The target is a DUF6894 domain-containing protein from Alphaproteobacteria.

Target sequence: MPRYFFDTLNGEHVVDRDGEVLLDNESARQAAIRVVSELTPMKASHLWAGDDFKVVIRDENGIIGFLTVMATRIP

Starting nanobody, numbered sequentially along the chain: EVQLVESGGGLVQAGGSLRLSCVASGISLEGKLMAWYRQPPGNERDWVATISDSYIVYADSVKGRFTVSRDNAKNTLYLQMNSLEPEDTATYYCWDVDNNIWGQGTLVTVSS

Structure prediction before any mutation:
Amino acid sequence: MPRYFFDTLNGEHVVDRDGEVLLDNESARQAAIRVVSELTPMKASHLWAGDDFKVVIRDENGIIGFLTVMATRIP
Amino acid sequence: EVQLVESGGGLVQAGGSLRLSCVASGISLEGKLMAWYRQPPGNERDWVATISDSYIVYADSVKGRFTVSRDNAKNTLYLQMNSLEPEDTATYYCWDVDNNIWGQGTLVTVSS
């Protein structure tokens, strides 16, 4: 079972150095959605200020996907 | 249209160094999630490194030997390769991960 890493990118960044052993790429994609769901409330004011954030999913062999969260205010 | 053009490949002796360039046109690299991959002869593409601003991650096989960097003024991504080994022989590609655009590749051959 592969080890997956979930890096968070915004103005700051957090590299996941520990990772998590998951069944497959589909399981990793679902875990990333949970990471986004947990992070989005914490980043809400930055999002509305235009600071998009991204969760990058990688294994030992590179990127398998990413999620981007963005918010747009309409004046 | 977005284009990525790699250059700087060639023949180099084991233990040597080489710097690859990836010049972007049609889009700014600033803030983009970019990557270097390589394809050894007869094999699948292998991940080398990923970069977005100060976020940089390397594959274990190149960590400590390769350095990725970006020059926003030149809209160019670099891969500095040191202490080259014959196993580093491959076609090297840059990848705009955000837009899913690949370059054409540049061949690096490391002789023993």

Every structure and every effect on binding described here is a computed prediction, not a measurement.

The first mutant changes the binder's serine 54 to tyrosine and valine 97 to tyrosine. With both in place, the binder is predicted to bind far more loosely. In the starting design, our baseline, Ser54 in CDR2 hydrogen-bonds to the target's His13, and Val97 in CDR3 rests against the target's Ile63 and Phe66. The mutant has no reliable placement on the target. Either ring may be too bulky, but I can't separate the two.

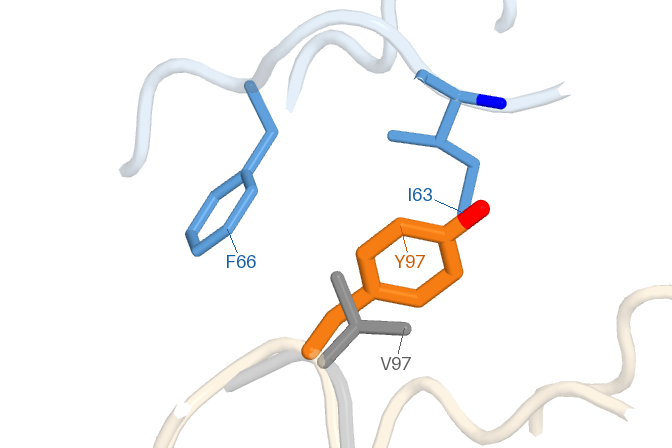
Valine 97 to tyrosine, laid onto the earlier pose near the target's Ile63 and Phe66, with the old side chain gray, the new one orange and target residues blue. Each close-up shows one of several predicted models, with close polar atoms joined by dashes; only those that persist from model to model count as bonds in the text.

Next comes serine 52 to methionine, in CDR2. According to the prediction, this makes the binder better at holding the target. The serine only grazes the target's Leu9, whereas methionine lies against it and makes a backbone hydrogen bond to the target's His13. The binder's Ser54 gives up its own bond to that histidine, and its Leu33 picks up the target's Lys54. A longer, greasy side chain plausibly suits the leucine better. Met52 joins the baseline.

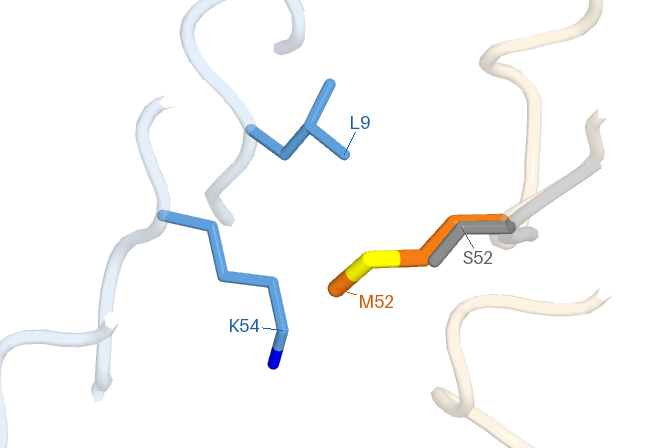
Serine 52 to methionine, with the target's Leu9 and Lys54.

Now take aspartate 53 to tyrosine with aspartate 98 to tryptophan. Together, they appear to disfavor binding strongly in the model. The binder's Asp53, in CDR2, just brushes the target's His13, while Asp98, in CDR3, forms a salt bridge with the target's Lys54. No dependable pose emerges for the mutant. Losing that charge pair is an obvious suspect, though added bulk at either site could also be responsible.

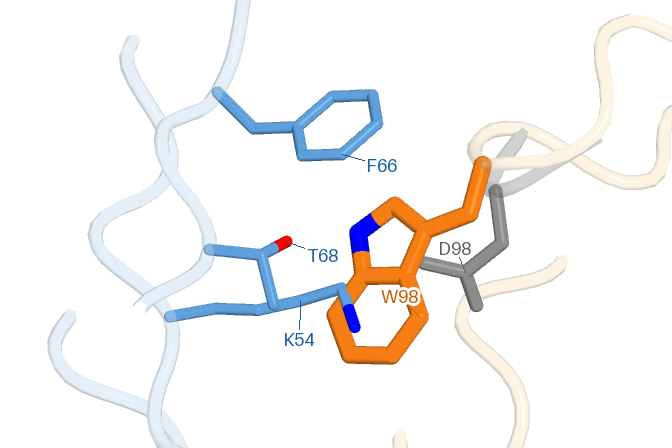
Aspartate 98 to tryptophan, laid onto the earlier pose near the target's Lys54, Phe66 and Thr68.

The next mutant pairs leucine 33 to phenylalanine with valine 97 to phenylalanine. As I read the prediction, this is a loss for binding. In CDR1, Phe33 keeps the leucine's contacts with the target's Lys54 and Val56 and extends to Ile63 and Phe66. Phe97, however, only skims Ile63 and loses Phe66, so the rings may be competing for one patch. The binder's framework Tyr37 also loses its hydrogen bond to the Ile63 backbone, and its Met52 leaves the target's Leu9.

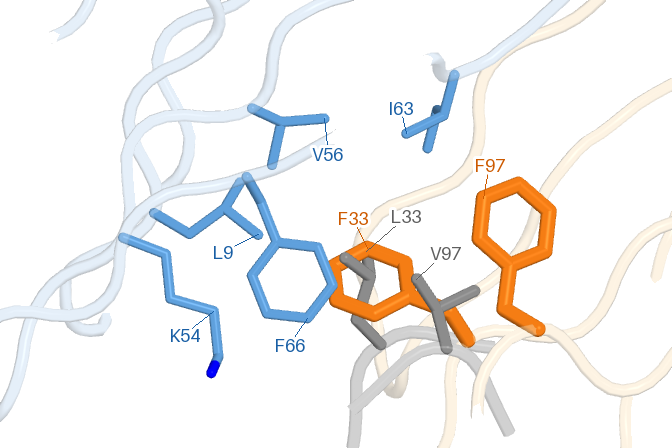
Leucine 33 to phenylalanine and valine 97 to phenylalanine, with the target's Leu9, Lys54, Val56, Ile63 and Phe66.

The binder with serine 54 to glutamine and valine 97 to histidine is a far weaker predicted hit than the baseline. Its Ser54 has only a glancing contact with the target's His13 to lose, but Val97 covers the target's Ile63 and Phe66. The model cannot settle on a pose. I suspect a polar ring is a poor match for that hydrophobic surface, although the glutamine may contribute.

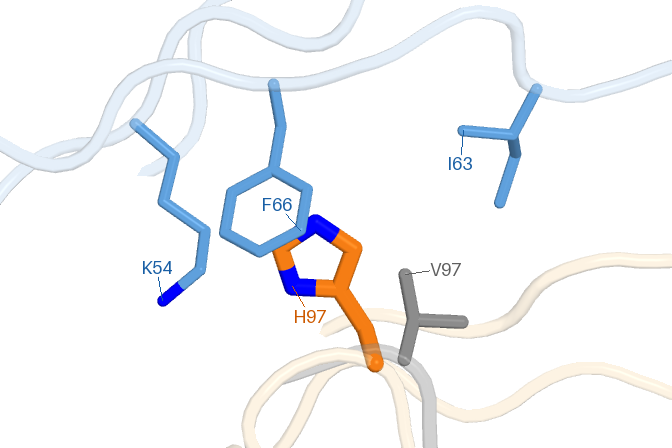
Valine 97 to histidine, laid onto the earlier pose near the target's Lys54, Ile63 and Phe66.

Once methionine 52 is changed to phenylalanine, the binder is expected to bind about as before. The ring keeps the target's Leu9 and leans on His13 and Lys54, but the backbone hydrogen bond to His13 goes, as does the contact between the binder's Leu33 and that lysine. Gains and losses seem to cancel, and the baseline keeps methionine.

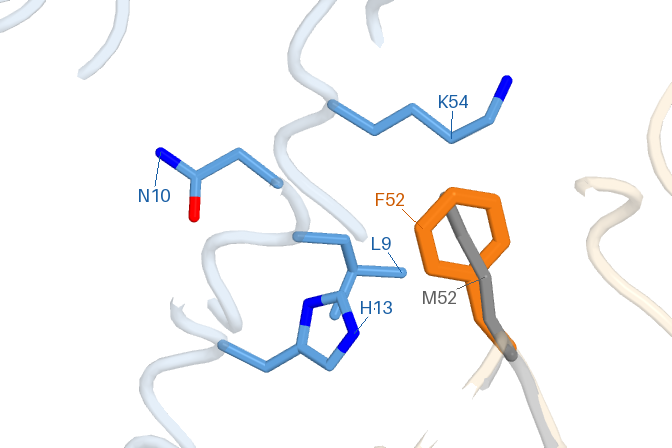
Methionine 52 to phenylalanine, with the target's Leu9, Asn10, His13 and Lys54.

Then we have tyrosine 55 to phenylalanine, in CDR2. The prediction makes this binder much worse at holding the target. Tyr55 sits against the target's Asp7, Leu9, His13 and Val15 and hydrogen-bonds to Asp7. Phenylalanine lacks only the hydroxyl, yet the mutant finds no trustworthy docking position. I infer that the bond to the aspartate helps fix the whole binder in place.

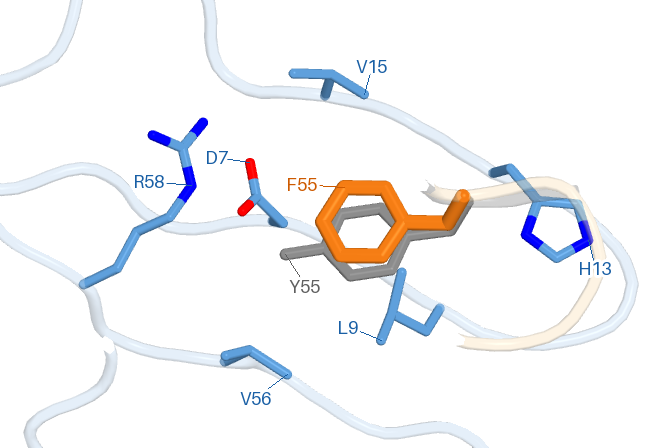
Tyrosine 55 to phenylalanine, with the target's Asp7, Leu9, His13, Val15, Val56 and Arg58.

Methionine 52 to leucine comes with asparagine 99 to glycine. Taken as a pair, they appear strongly unfavorable for modelled binding. Leu52 touches the target's Leu9 and Lys54 but lacks the backbone bond to His13, while position 99 in CDR3 makes no lasting contact either way. The binder's Tyr37 loses its bond to the target's Ile63, and its Leu33 loses the lysine. Phenylalanine gave up the same His13 bond without penalty, so that loss alone is a poor explanation. Leucine's branching may matter, but the glycine confounds it.

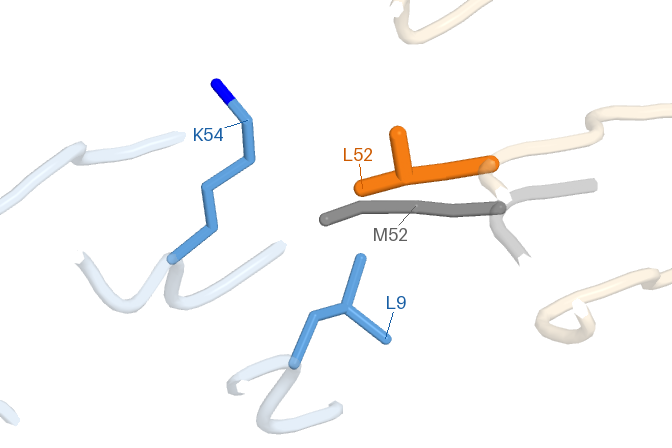
Methionine 52 to leucine, with the target's Leu9 and Lys54.

The next mutation is valine 97 to threonine. The way I see it, this is a predicted loss for binding. Threonine has nearly valine's shape, with a hydroxyl replacing a methyl, and it keeps the target's Phe66 but lets go of Ile63. With size essentially unchanged, the result suggests that this spot prefers a nonpolar side chain.

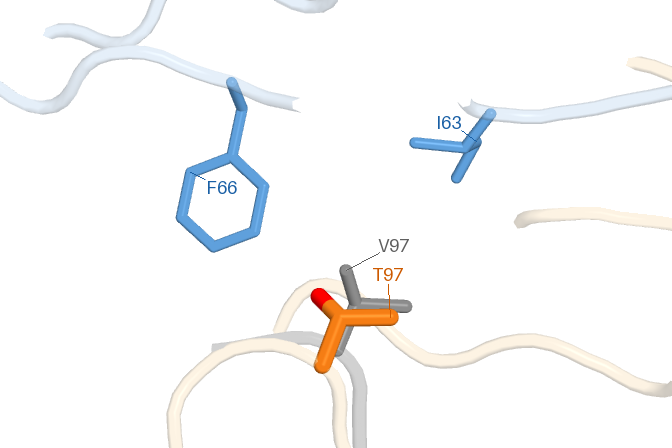
Valine 97 to threonine, with the target's Ile63 and Phe66.

A binder carrying aspartate 53 to isoleucine and valine 57 to threonine comes out as a much weaker computed hit than the baseline. Its Asp53 is marginal to the target's His13, whereas Val57, also in CDR2, nestles against the target's Val15 and Arg58. The mutant's placement is too uncertain to read. Threonine may spoil a nonpolar contact, or the aspartate may help shape the loop.

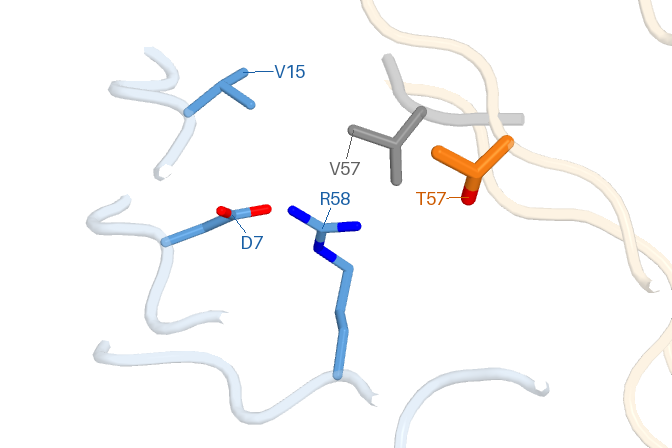
Valine 57 to threonine, with the target's Asp7, Val15 and Arg58.

With glycine 31 to lysine and aspartate 98 to glutamate, the binder is predicted to bind more tightly. Position 31, in CDR1, has no persistent target contact before or after. Glu98 keeps the salt bridge to the target's Lys54 and now also lies along that lysine and Phe66, while the binder's Leu33 loses touch with the lysine. Glutamate's extra methylene offers a reasonable explanation, but an indirect effect of Lys31 remains possible. Both enter the baseline.

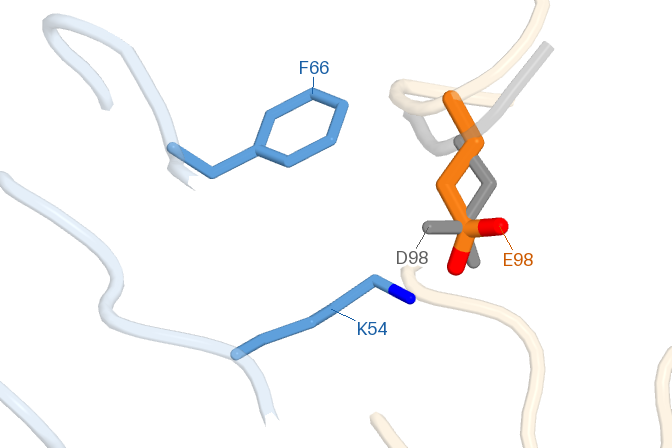
Aspartate 98 to glutamate, with the target's Lys54 and Phe66.

Next, leucine 33 to valine accompanies valine 97 to phenylalanine. According to the prediction, the binder becomes far worse at holding the target. In this baseline, the binder's Leu33 meets the target's Val56 and Phe66, and Val97 meets Ile63 and Phe66. The mutant yields no convincing pose. Shrinking one side chain apparently fails to compensate for enlarging its neighbor on this hydrophobic patch.

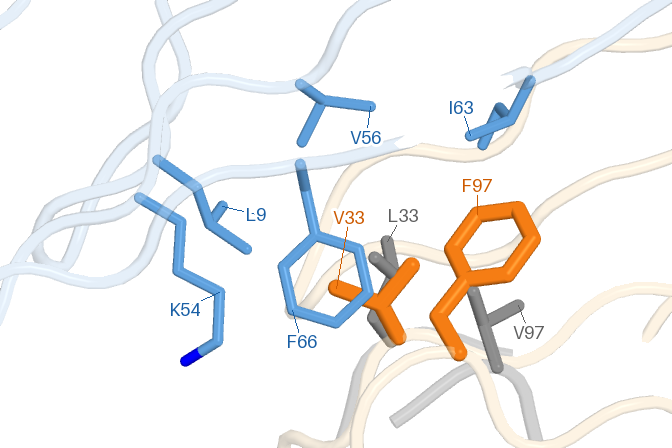
Valine 97 to phenylalanine and leucine 33 to valine, with the target's Leu9, Lys54, Val56, Ile63 and Phe66.

Tyrosine 55 to phenylalanine now returns on the updated baseline. Taken on its own, it appears to disfavor predicted binding heavily. This time there is a readable pose, and the ring still touches the target's Asp7, Leu9, His13 and Val15. Only the hydrogen bond to Asp7 is missing, which points squarely to the hydroxyl.

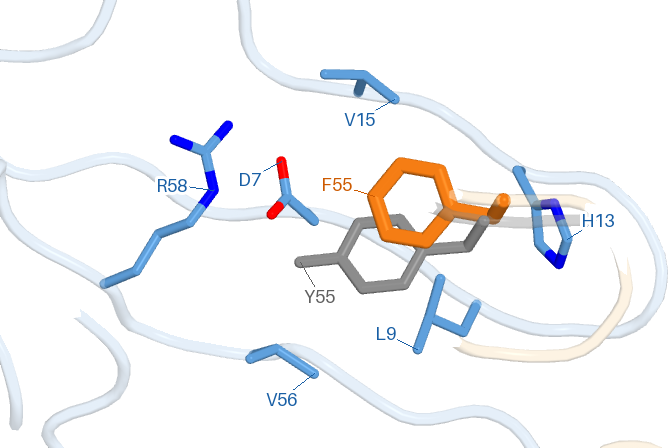
Tyrosine 55 to phenylalanine on the updated baseline, with the target's Asp7, Leu9, His13, Val15, Val56 and Arg58.

Another mutant combines tyrosine 55 to asparagine with glutamate 98 to aspartate. I read this as a large loss for computed binding. Asn55 hydrogen-bonds to the target's His13 and touches Val15, but no longer reaches Asp7 or Leu9. Asp98 retains the salt bridge to the target's Lys54 without the additional packing. The binder's Met52 shifts toward the target's Asp7 and His13, evidently without making up the difference. Both shortened side chains could contribute.

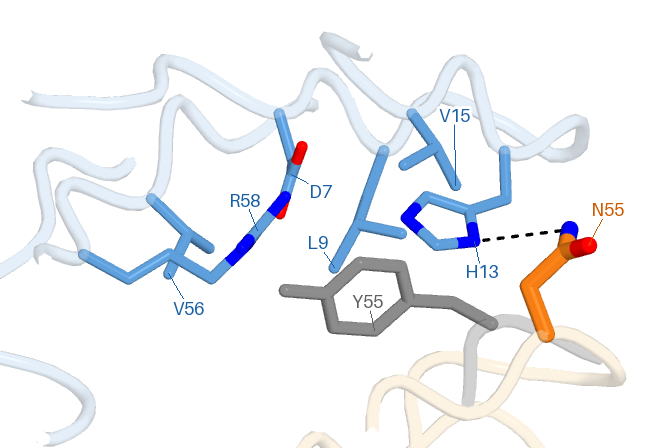
Tyrosine 55 to asparagine, with the target's Asp7, Leu9, His13, Val15, Val56 and Arg58.

The binder with leucine 33 to phenylalanine and asparagine 99 to glycine is a stronger predicted hit than the baseline. Phe33 adds the target's Lys54 and Ile63 to the leucine's Val56 and Phe66, while position 99 still stays clear of the target. The binder's Tyr55 gains the target's Val56 and a backbone bond to His13, and its Tyr37 bonds to the Asn61 backbone. In exchange, the binder's Trp47, Thr50 and Met52 release the target's Glu60, Ile63 and Leu9, respectively.

Each mutation has appeared in a losing pair, which casts suspicion on the earlier partners, Phe97 and Leu52, though the baseline has changed too. The ring's broader coverage is my preferred explanation, but glycine could help by loosening CDR3. Both are carried forward.

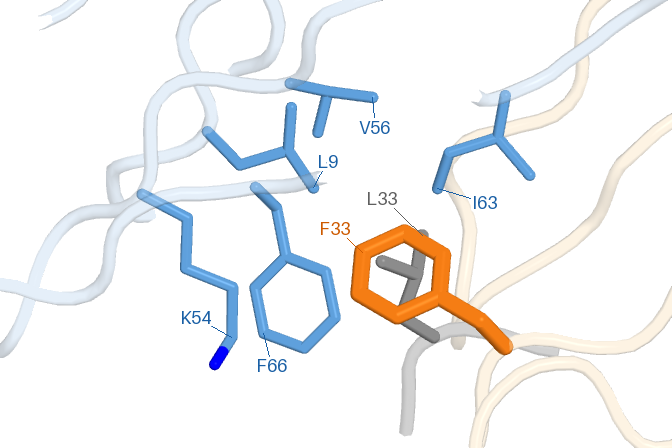
Leucine 33 to phenylalanine, with the target's Leu9, Lys54, Val56, Ile63 and Phe66.

Once phenylalanine 33 to tyrosine and tyrosine 55 to glutamine are introduced, the binder is expected to bind much more loosely. The pose shifts. Tyr33 leaves the target's Lys54, Ile63 and Phe66 for roughly the site Tyr55 occupied, hydrogen-bonding to the target's Asp7 and Arg58. Gln55 bonds to the target's Arg17 instead. It looks as though the Asp7 site recruits the available tyrosine, at the expense of the hydrophobic patch.

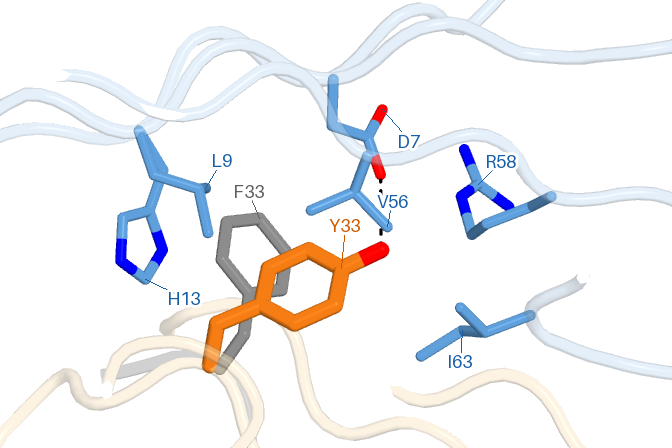
Phenylalanine 33 to tyrosine, with the old binder laid onto the new pose near the target's Asp7, Leu9, His13, Val56, Arg58 and Ile63.

The best design overall carries glycine 31 to lysine, leucine 33 to phenylalanine, serine 52 to methionine, aspartate 98 to glutamate and asparagine 99 to glycine. It is predicted to bind far better than the start, with a confidently modelled interface.

Final sequence: EVQLVESGGGLVQAGGSLRLSCVASGISLEKKFMAWYRQPPGNERDWVATIMDSYIVYADSVKGRFTVSRDNAKNTLYLQMNSLEPEDTATYYCWDVEGNIWGQGTLVTVSS

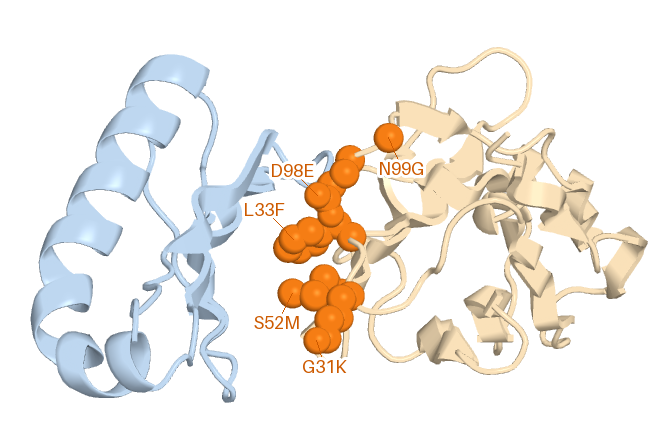
The whole final complex, with the target pale blue, the binder pale orange and side chains that differ from the start as orange spheres.

Above all, the predictions favor tyrosine at binder position 55, with its hydroxyl on the target's Asp7 and its ring among Leu9, His13 and Val56. On the hydrophobic patch formed by the target's Val56, Ile63 and Phe66, they favor phenylalanine at 33 beside a small, nonpolar valine at 97. Position 52, near the target's Leu9 and Lys54, does about equally well with methionine or phenylalanine. Glutamate is the preferred residue at 98, although in the final model its contact is with the target's Phe66 rather than a salt bridge to Lys54.

The binder's Val57 against the target's Val15 and Arg58, and its framework Tyr37 and Trp47 against the loop around Asn61, complete the interface. Lys31 and Gly99 come along without any separately demonstrated benefit. The predictions argue against removing the hydroxyl at 55 or making 97 polar. They also warrant caution with rings at 97 or 98, larger residues at 53 or 54, leucine at 52, valine at 33 and threonine at 57, all of which appear only in losing pairs.